The target was a HigA2-like helix-turn-helix domain-containing protein from Nocardia.

Target sequence: MSALDLKVRLQFATAIWDRISELELSGVEAAARLGCGSTEITRIKQQKVEGFSVSKLCEWAEKLRLDVDVVFTGPSTDAHAERRHA

Starting nanobody, numbered sequentially along the chain: QVQLVESGGGLVQPGGSLRLSCAASGSDISKRAMGWYRQAPGKQRELVAHISTLGITNYADSVKGRFTISRDNAKNTVYLQMNSLKPEDTAVYYCNEARYYLLLRARPRDGGGGSWGQGTQVTVSS

Predicted complex (target, then binder):
């Protein structure tokens, strides 16, 4: 798993858990909402994401009515600054 | 009706420190992810620091190692400790619910976001 892949999954898990908290769902209620077991809810809370695809995390965000966009930062400003010196 | 009041800004010399406070009323922020944002004149508002409901933190690369976000749930308050301040940190600083997770933007479909406060001015100048 790439470092970027892991970072994305961790941020999804963080956003999902924050949404569960915002909605004040119990672990049982969250599991029912996501169509998963309590083990999966515990793993989301614990940031244990290796067993979850990004696709699965997207599905769970949708079930919590959370719109998620991927943010792209564009080319590095360090490359632009180096052109100034060249 | 969540109200967020930022304070603790001011004028400091480069290398100085400030601690910003964000006092919340009308909502229990222990149930909400919170963030500090800043906006310099002529620039877009940018996320500076984020803290999840579990205390997981993330920082913009430009402030990593110098700024620390924290919360005190008993006081319903979020803090930003800013050390080793640089002129580039000059901006109005705002707190809000954090909908911006560095690589992801997450937005409740049902409009569960808060409103912006007036912010607190931080000026780093000799």
């Amino acid at each position: 798993m790439s470092a970027l892949d892991l970072k994305v999954r961790l941020q999804f898990a963080t956003a999902i858990w924050d949404r569960i908290s915002e909605l004040e769902l119990s672990g049982v209620e969250a599991a029912a909402r996501l169509g998963c077991g309590s083990t999966e809810i515990t793993r989301i809370k614990q940031q244990k994401v290796e067993g979850f695809s990004v696709s699965k995390l997207c599905e769970w965000a949708e079930k919590l009515r959370l719109d998620v966009d991927v943010v792209f930062t564009g080319p590095s400003t360090d490359a632009h600054a180096e052109r100034r010196h060249a | 009706q969540v109200q967020l009041v930022e304070s603790g800004g001011g004028l400091v010399q480069p290398g100085g420190s400030l601690r910003l406070s964000c006092a919340a009323s009308g909502s229990d922020i222990s149930k909400r992810a919170m963030g500090w944002y800043r906006q310099a004149p002529g620039k877009q508002r940018e996320l500076v620091a984020h803290i999840s409901t579990l205390g997981i933190t993330n920082y913009a690369d430009s402030v990593k190692g110098r700024f620390t976000i924290s919360r005190d749930n008993a006081k319903n308050t979020v803090y930003l400790q800013m050390n080793s301040l640089k002129p580039e940190d000059t901006a109005v600083y705002y707190c809000n619910e954090a909908r911006y997770y560095l690589l992801l933007r997450a937005r409740p479909r049902d409009g569960g976001g808060g409103s912006w406060g007036q912010g607190t001015q931080v000026t780093v100048s000799s």

All structures and binding outcomes described here were predicted, not measured.

## Round 1: Thr53

Binder Thr53 in CDR2 was changed to Asp. The threonine had hydrogen-bonded to target Asp18 and rested against Asp18 and Ser21. The substitution was predicted to be severely damaging. No reliable complex emerged, plausibly because a hydrogen-bond donor had become a negative charge beside another negative charge.

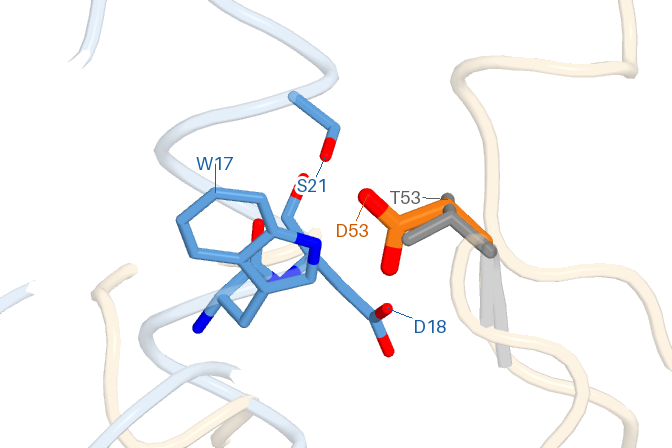
Thr53 to Asp, overlaid on the earlier pose near target Trp17, Asp18 and Ser21, with the old side chain gray, the new one orange and target residues blue. Throughout, dashed lines are the polar contacts of just the one model drawn; the text goes by what most predictions agree on, which may be fewer bonds.

## Round 2: Arg107

In CDR3, Arg107 to Asp altered a residue whose backbone hydrogen-bonded to that of target Asp67. This was predicted to be highly damaging, and the binder could not be placed with confidence. Aspartate can make the same backbone bond, but the acidic target strand probably repelled it.

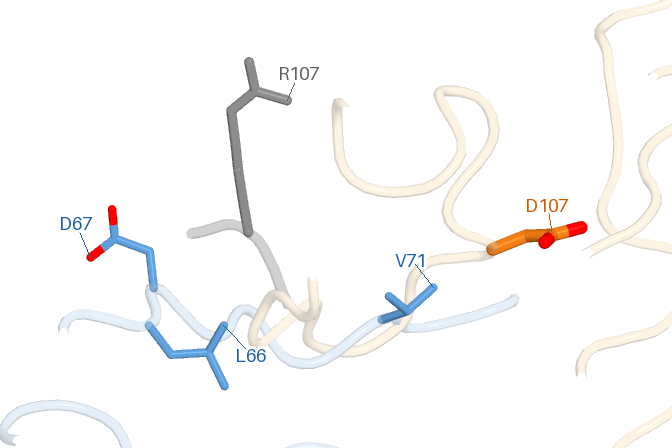
Arg107 to Asp, overlaid on the earlier pose near target Leu66, Asp67 and Val71.

## Round 3: Ala33 and Ser52

Ala33 to Ser in CDR1 was paired with Ser52 to Thr in CDR2. The alanine had packed against target Asp18, while the serine grazed Thr14 and Asp18. The pair was predicted to be damaging and gave no dependable pose. Crowding near Asp18 was possible, but neither substitution could be singled out.

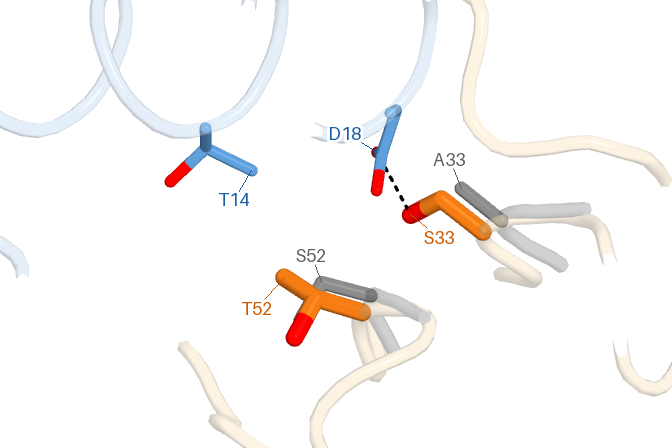
Ala33 to Ser and Ser52 to Thr, with target Thr14 and Asp18.

## Round 4: Leu104

Leu104 to Asp replaced a CDR3 side chain nestled among target Gln11, Phe12, Val68 and Val70. The change was predicted to be damaging, leaving the binding mode uncertain. Burying a carboxylate in this largely nonpolar patch would likely cost it water without supplying a countercharge.

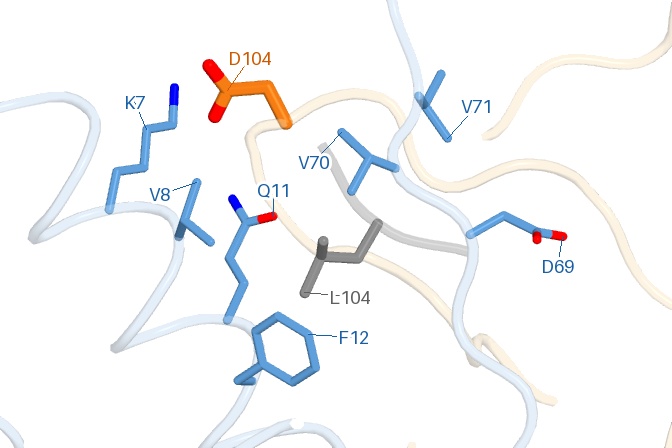
Leu104 to Asp, overlaid on the earlier pose near target Gln11, Phe12 and Val70.

## Round 5: Ala106

Ala106 in CDR3, which touched target Leu66, was changed to Tyr. This was predicted to be tolerated, with no clear gain, so the starting design remained the current lead. The ring reached target Ala15 and Val68, but binder Tyr101 lost its backbone hydrogen bond to target Gln11. The two effects may have cancelled.

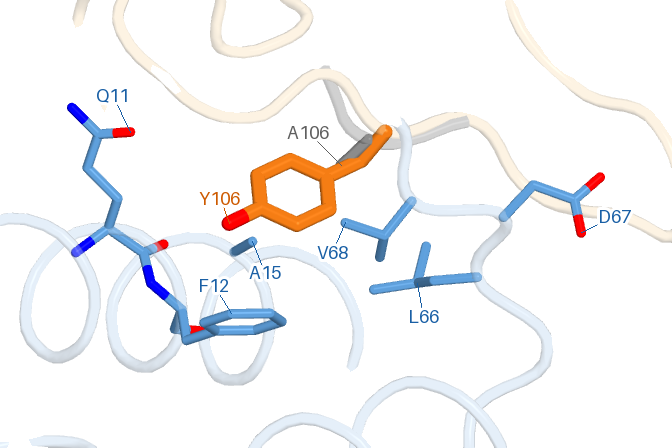
Ala106 to Tyr, with target Ala15, Leu66 and Val68.

## Round 6: Ala33

Ala33 to Pro revisited the CDR1 residue lying against target Asp18. Predicted to be advantageous, the variant became the current lead. Proline touched the same aspartate, so the contacts did not explain the gain. Its ring restricts backbone motion and may have steadied the loop.

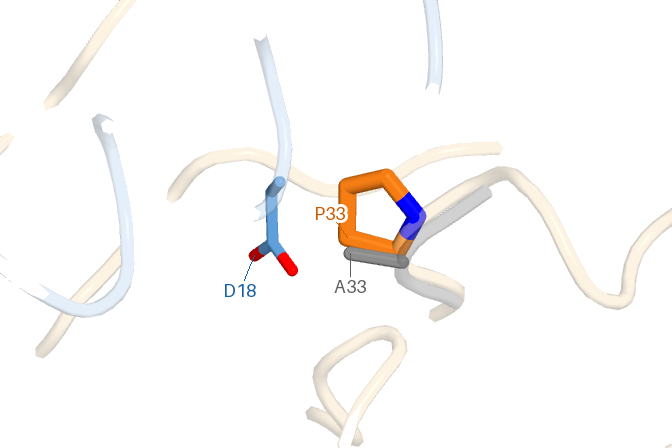
Ala33 to Pro, with target Asp18.

## Round 7: Ser52 and Leu103

Ser52 to Asn in CDR2 accompanied Leu103 to Phe in CDR3. The serine had brushed target Thr14 and Asp18. The leucine had packed against target Lys7 and Gln11, with backbone hydrogen bonds to Gln11 and Val71. Together they were predicted to be severely damaging. No credible complex remained to show which substitution was responsible.

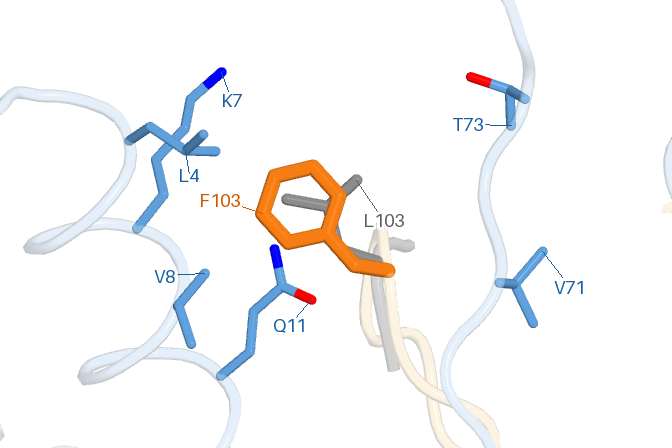
Leu103 to Phe, with target Leu4, Lys7, Val8 and Gln11.

## Round 8: Ile56

Ile56 to Tyr enlarged a CDR2 residue that, in the current lead, only skimmed target Thr14 and Gln47. The substitution was predicted to be damaging. Yet the tyrosine settled against Gln47, and binder Arg109 gained packing with target Asp67. These added contacts left the decline unexplained.

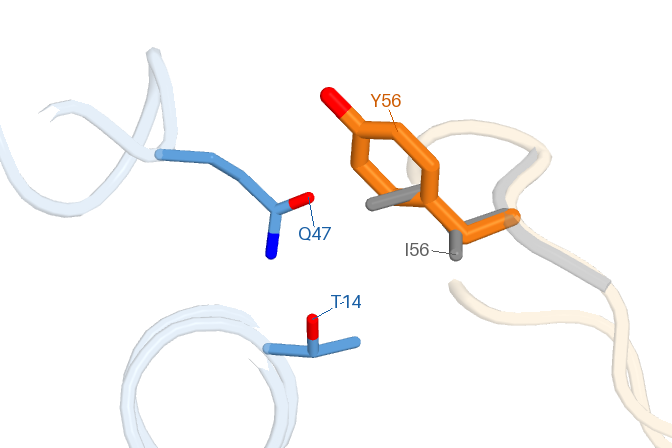
Ile56 to Tyr, with target Thr14 and Gln47.

## Round 9: Arg109

Arg109 in CDR3 was changed to Gly. It had formed salt bridges with target Glu62 and Asp67, and lay against target Arg65 despite their like charges, with a hydrogen bond joining their backbones. The change was predicted to be highly damaging, with no reliable pose. Losing both salt bridges and loosening the backbone probably removed an anchor.

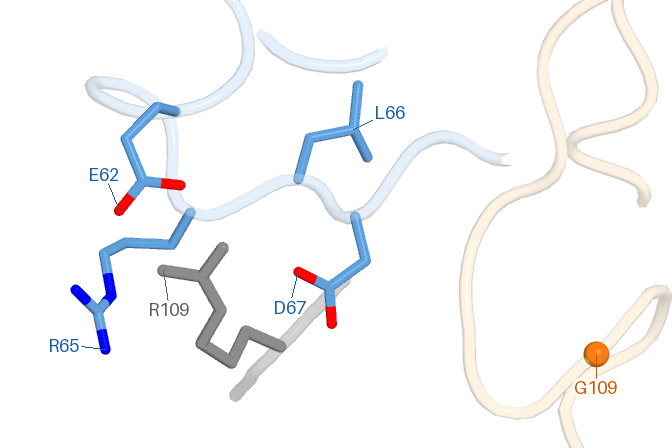
Arg109 to Gly, overlaid on the earlier pose near target Glu62, Arg65 and Asp67.

## Round 10: Lys31 and Pro33

CDR1 received Lys31 to Gly and Pro33 to Ala. The lysine had made a backbone hydrogen bond with target Glu22 and a salt bridge with Glu24, while the proline met target Asp18. The combination was predicted to be severely damaging, and its placement was uncertain. Reversing round 6 presumably contributed, and glycine may have added a cost through flexibility or lost charge.

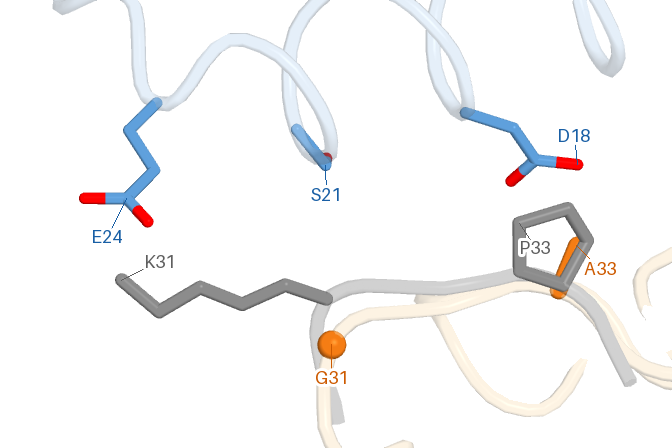
Lys31 to Gly and Pro33 to Ala, with target Asp18, Ser21 and Glu24.

## Round 11: Arg99

Arg99 to Met replaced a CDR3 residue that formed a salt bridge with target Glu22. This was predicted to be advantageous and joined Pro33 in the current lead. Methionine packed against target Asp18, Arg19 and Leu66, and binder Lys31 gained a backbone hydrogen bond to target Ser21. A neutral, flexible chain probably fitted beside Arg19 and Leu66 well enough to outweigh the lost ion pair.

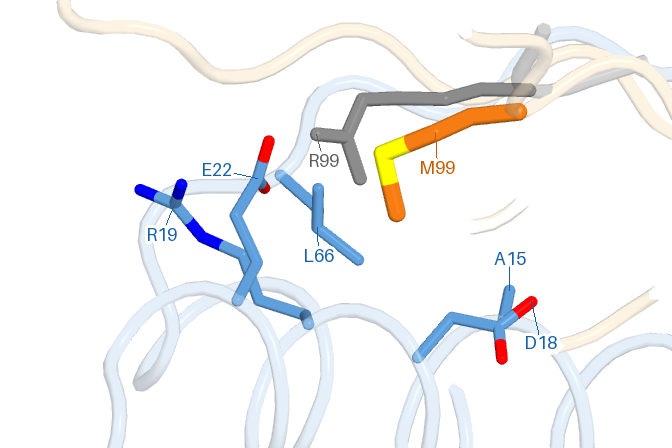
Arg99 to Met, with target Asp18, Arg19, Glu22 and Leu66.

## Round 12: Leu54 and Leu104

Leu54 to Ala in CDR2 was combined with Leu104 to Trp in CDR3. The first leucine had contacted target Trp17 and Lys45, and the second Gln11, Phe12, Val68 and Val70. The pair was predicted to be highly damaging and yielded no trustworthy complex. Alanine may have sacrificed packing, tryptophan may have overfilled its site, or both.

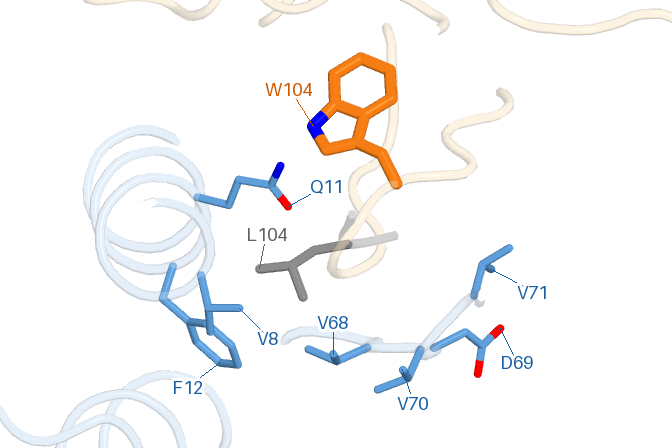
Leu104 to Trp, with target Gln11, Phe12, Val68 and Val70.

## Round 13: Ser52

Binder Ser52, in glancing contact with target Thr14 and Asp18, was changed to Tyr. This alone was predicted to be severely damaging, with no convincing pose. All three replacements tried here were larger than serine, suggesting limited room, although only tyrosine was tested by itself.

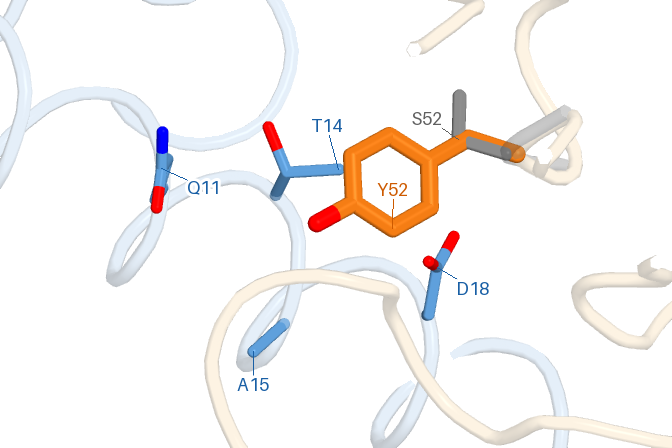
Ser52 to Tyr, overlaid on the earlier pose near target Gln11, Thr14, Ala15 and Asp18.

## Round 14: Leu102 and Leu103

CDR3 received Leu102 to Gly and Leu103 to Phe. Leu102 had scarcely reached target Gln11 and Val71, whereas Leu103 bonded to both through its backbone and packed against Lys7 and Gln11. The pair was predicted to be strongly advantageous, and both substitutions entered the current lead.

Phe103 kept the leucine's contacts and added target Leu4 and Val8, while Gly102 only grazed Gln11. Binder Arg109 gained packing with target Asp67. Binder Lys31 and Thr53 lost contacts with target Ser21, and binder Arg107 lost a salt bridge with target Asp69.

The ring probably covered more of the helix's nonpolar face, perhaps helped by glycine's flexibility, but neither change was isolated. Phe103 had also appeared in round 7, so Asn52 may have caused that decline, or the ring may have needed the later substitutions.

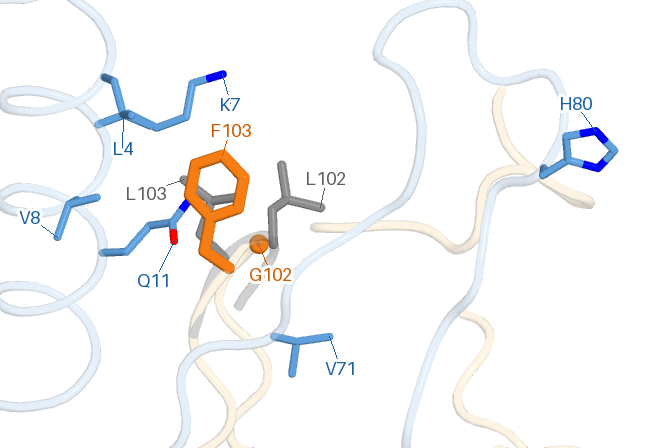
Leu102 to Gly and Leu103 to Phe, with target Leu4, Lys7, Val8, Gln11 and Val71.

## Round 15: Lys31 and Gly113

Lys31 to Arg in CDR1 came with Gly113 to Tyr in CDR3. The lysine's backbone had bonded to target Glu22, and the glycine had no persistent target contact. Both together were predicted to be tolerated but neutral, and neither was kept. Arg31 preserved the charge and backbone bond and touched target Glu24, while Tyr113 found no steady partner, so the interface apparently changed little.

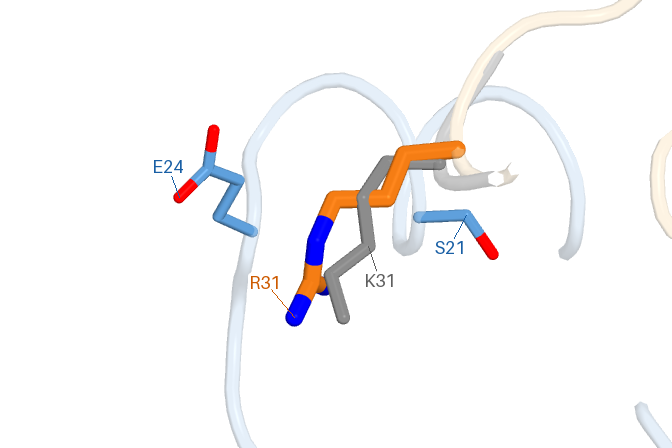
Lys31 to Arg, with target Ser21 and Glu24.

## Round 16: Tyr101 and Gly102

Tyr101 to Trp and Gly102 to Ala were made in CDR3. The tyrosine had lain along target Gln11, Thr14, Ala15 and Asp18, hydrogen-bonding to Asp18 and, through its backbone, to Gln11. The glycine had just brushed Gln11. This variant was predicted to be highly damaging and could not be reliably positioned. Loss of the hydroxyl, the bulkier ring or reduced freedom at position 102 could each have contributed.

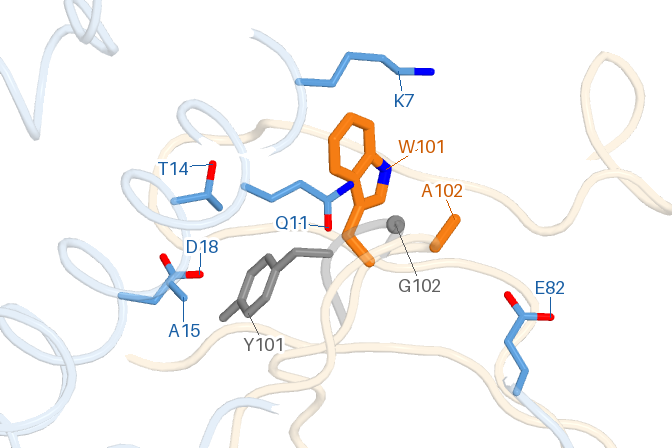
Tyr101 to Trp and Gly102 to Ala, with target Gln11, Thr14, Ala15 and Asp18.

## Round 17: Pro33

Pro33 to His changed the CDR1 residue resting on target Asp18. It was predicted to be severely damaging. Histidine kept that contact and added a hydrogen bond to Asp18, but binder Met99 lost its packing against target Arg19. The larger ring may have disturbed its neighbors while giving up proline's rigidity.

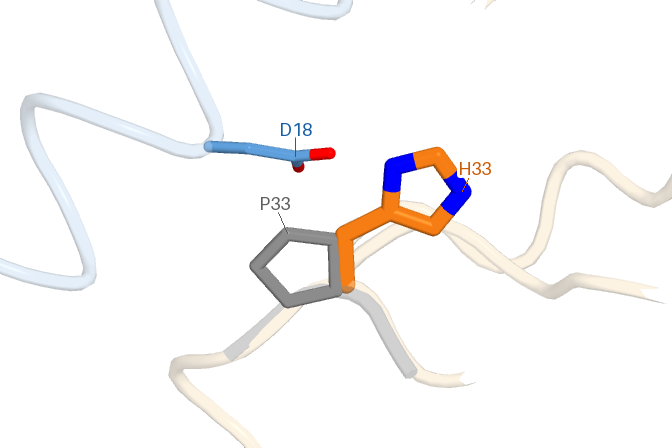
Pro33 to His, with target Asp18.

## What the predictions favored

The best design came from round 14 and was predicted to be far better than the start. It carried Ala33 to Pro, Arg99 to Met, Leu102 to Gly and Leu103 to Phe.

Final sequence: QVQLVESGGGLVQPGGSLRLSCAASGSDISKRPMGWYRQAPGKQRELVAHISTLGITNYADSVKGRFTISRDNAKNTVYLQMNSLKPEDTAVYYCNEAMYYGFLRARPRDGGGGSWGQGTQVTVSS

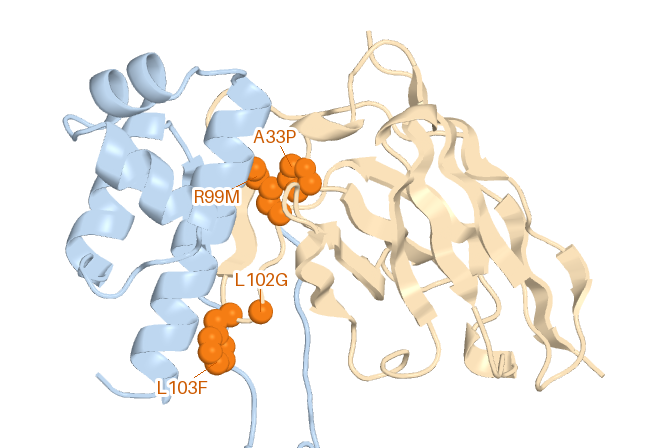
The final complex, with the target pale blue, the binder pale orange and the substituted side chains as orange spheres.

Along the target helix from Leu4 to Glu22, the predictions favored closely fitted, largely nonpolar CDR3 side chains: methionine at 99, tyrosine at 101, phenylalanine at 103 paired with glycine at 102, and leucine at 104. Around target Asp18, they preferred compact binder residues, namely Pro33, Ser52 and the hydrogen-bonding Thr53, with Leu54 nearby against target Trp17. Along the target's acidic strand, the favored design kept backbone hydrogen bonds from binder Arg105 and Arg107, and salt bridges from Arg109 to target Glu62 and Asp67.

The predictions disfavored aspartate at binder positions 53, 104 and 107, bulky rings at 33, 52 and 56, and removal of the Arg109 side chain. Tryptophan at 101 or 104 also looked unfavorable, although each was tested only alongside another substitution.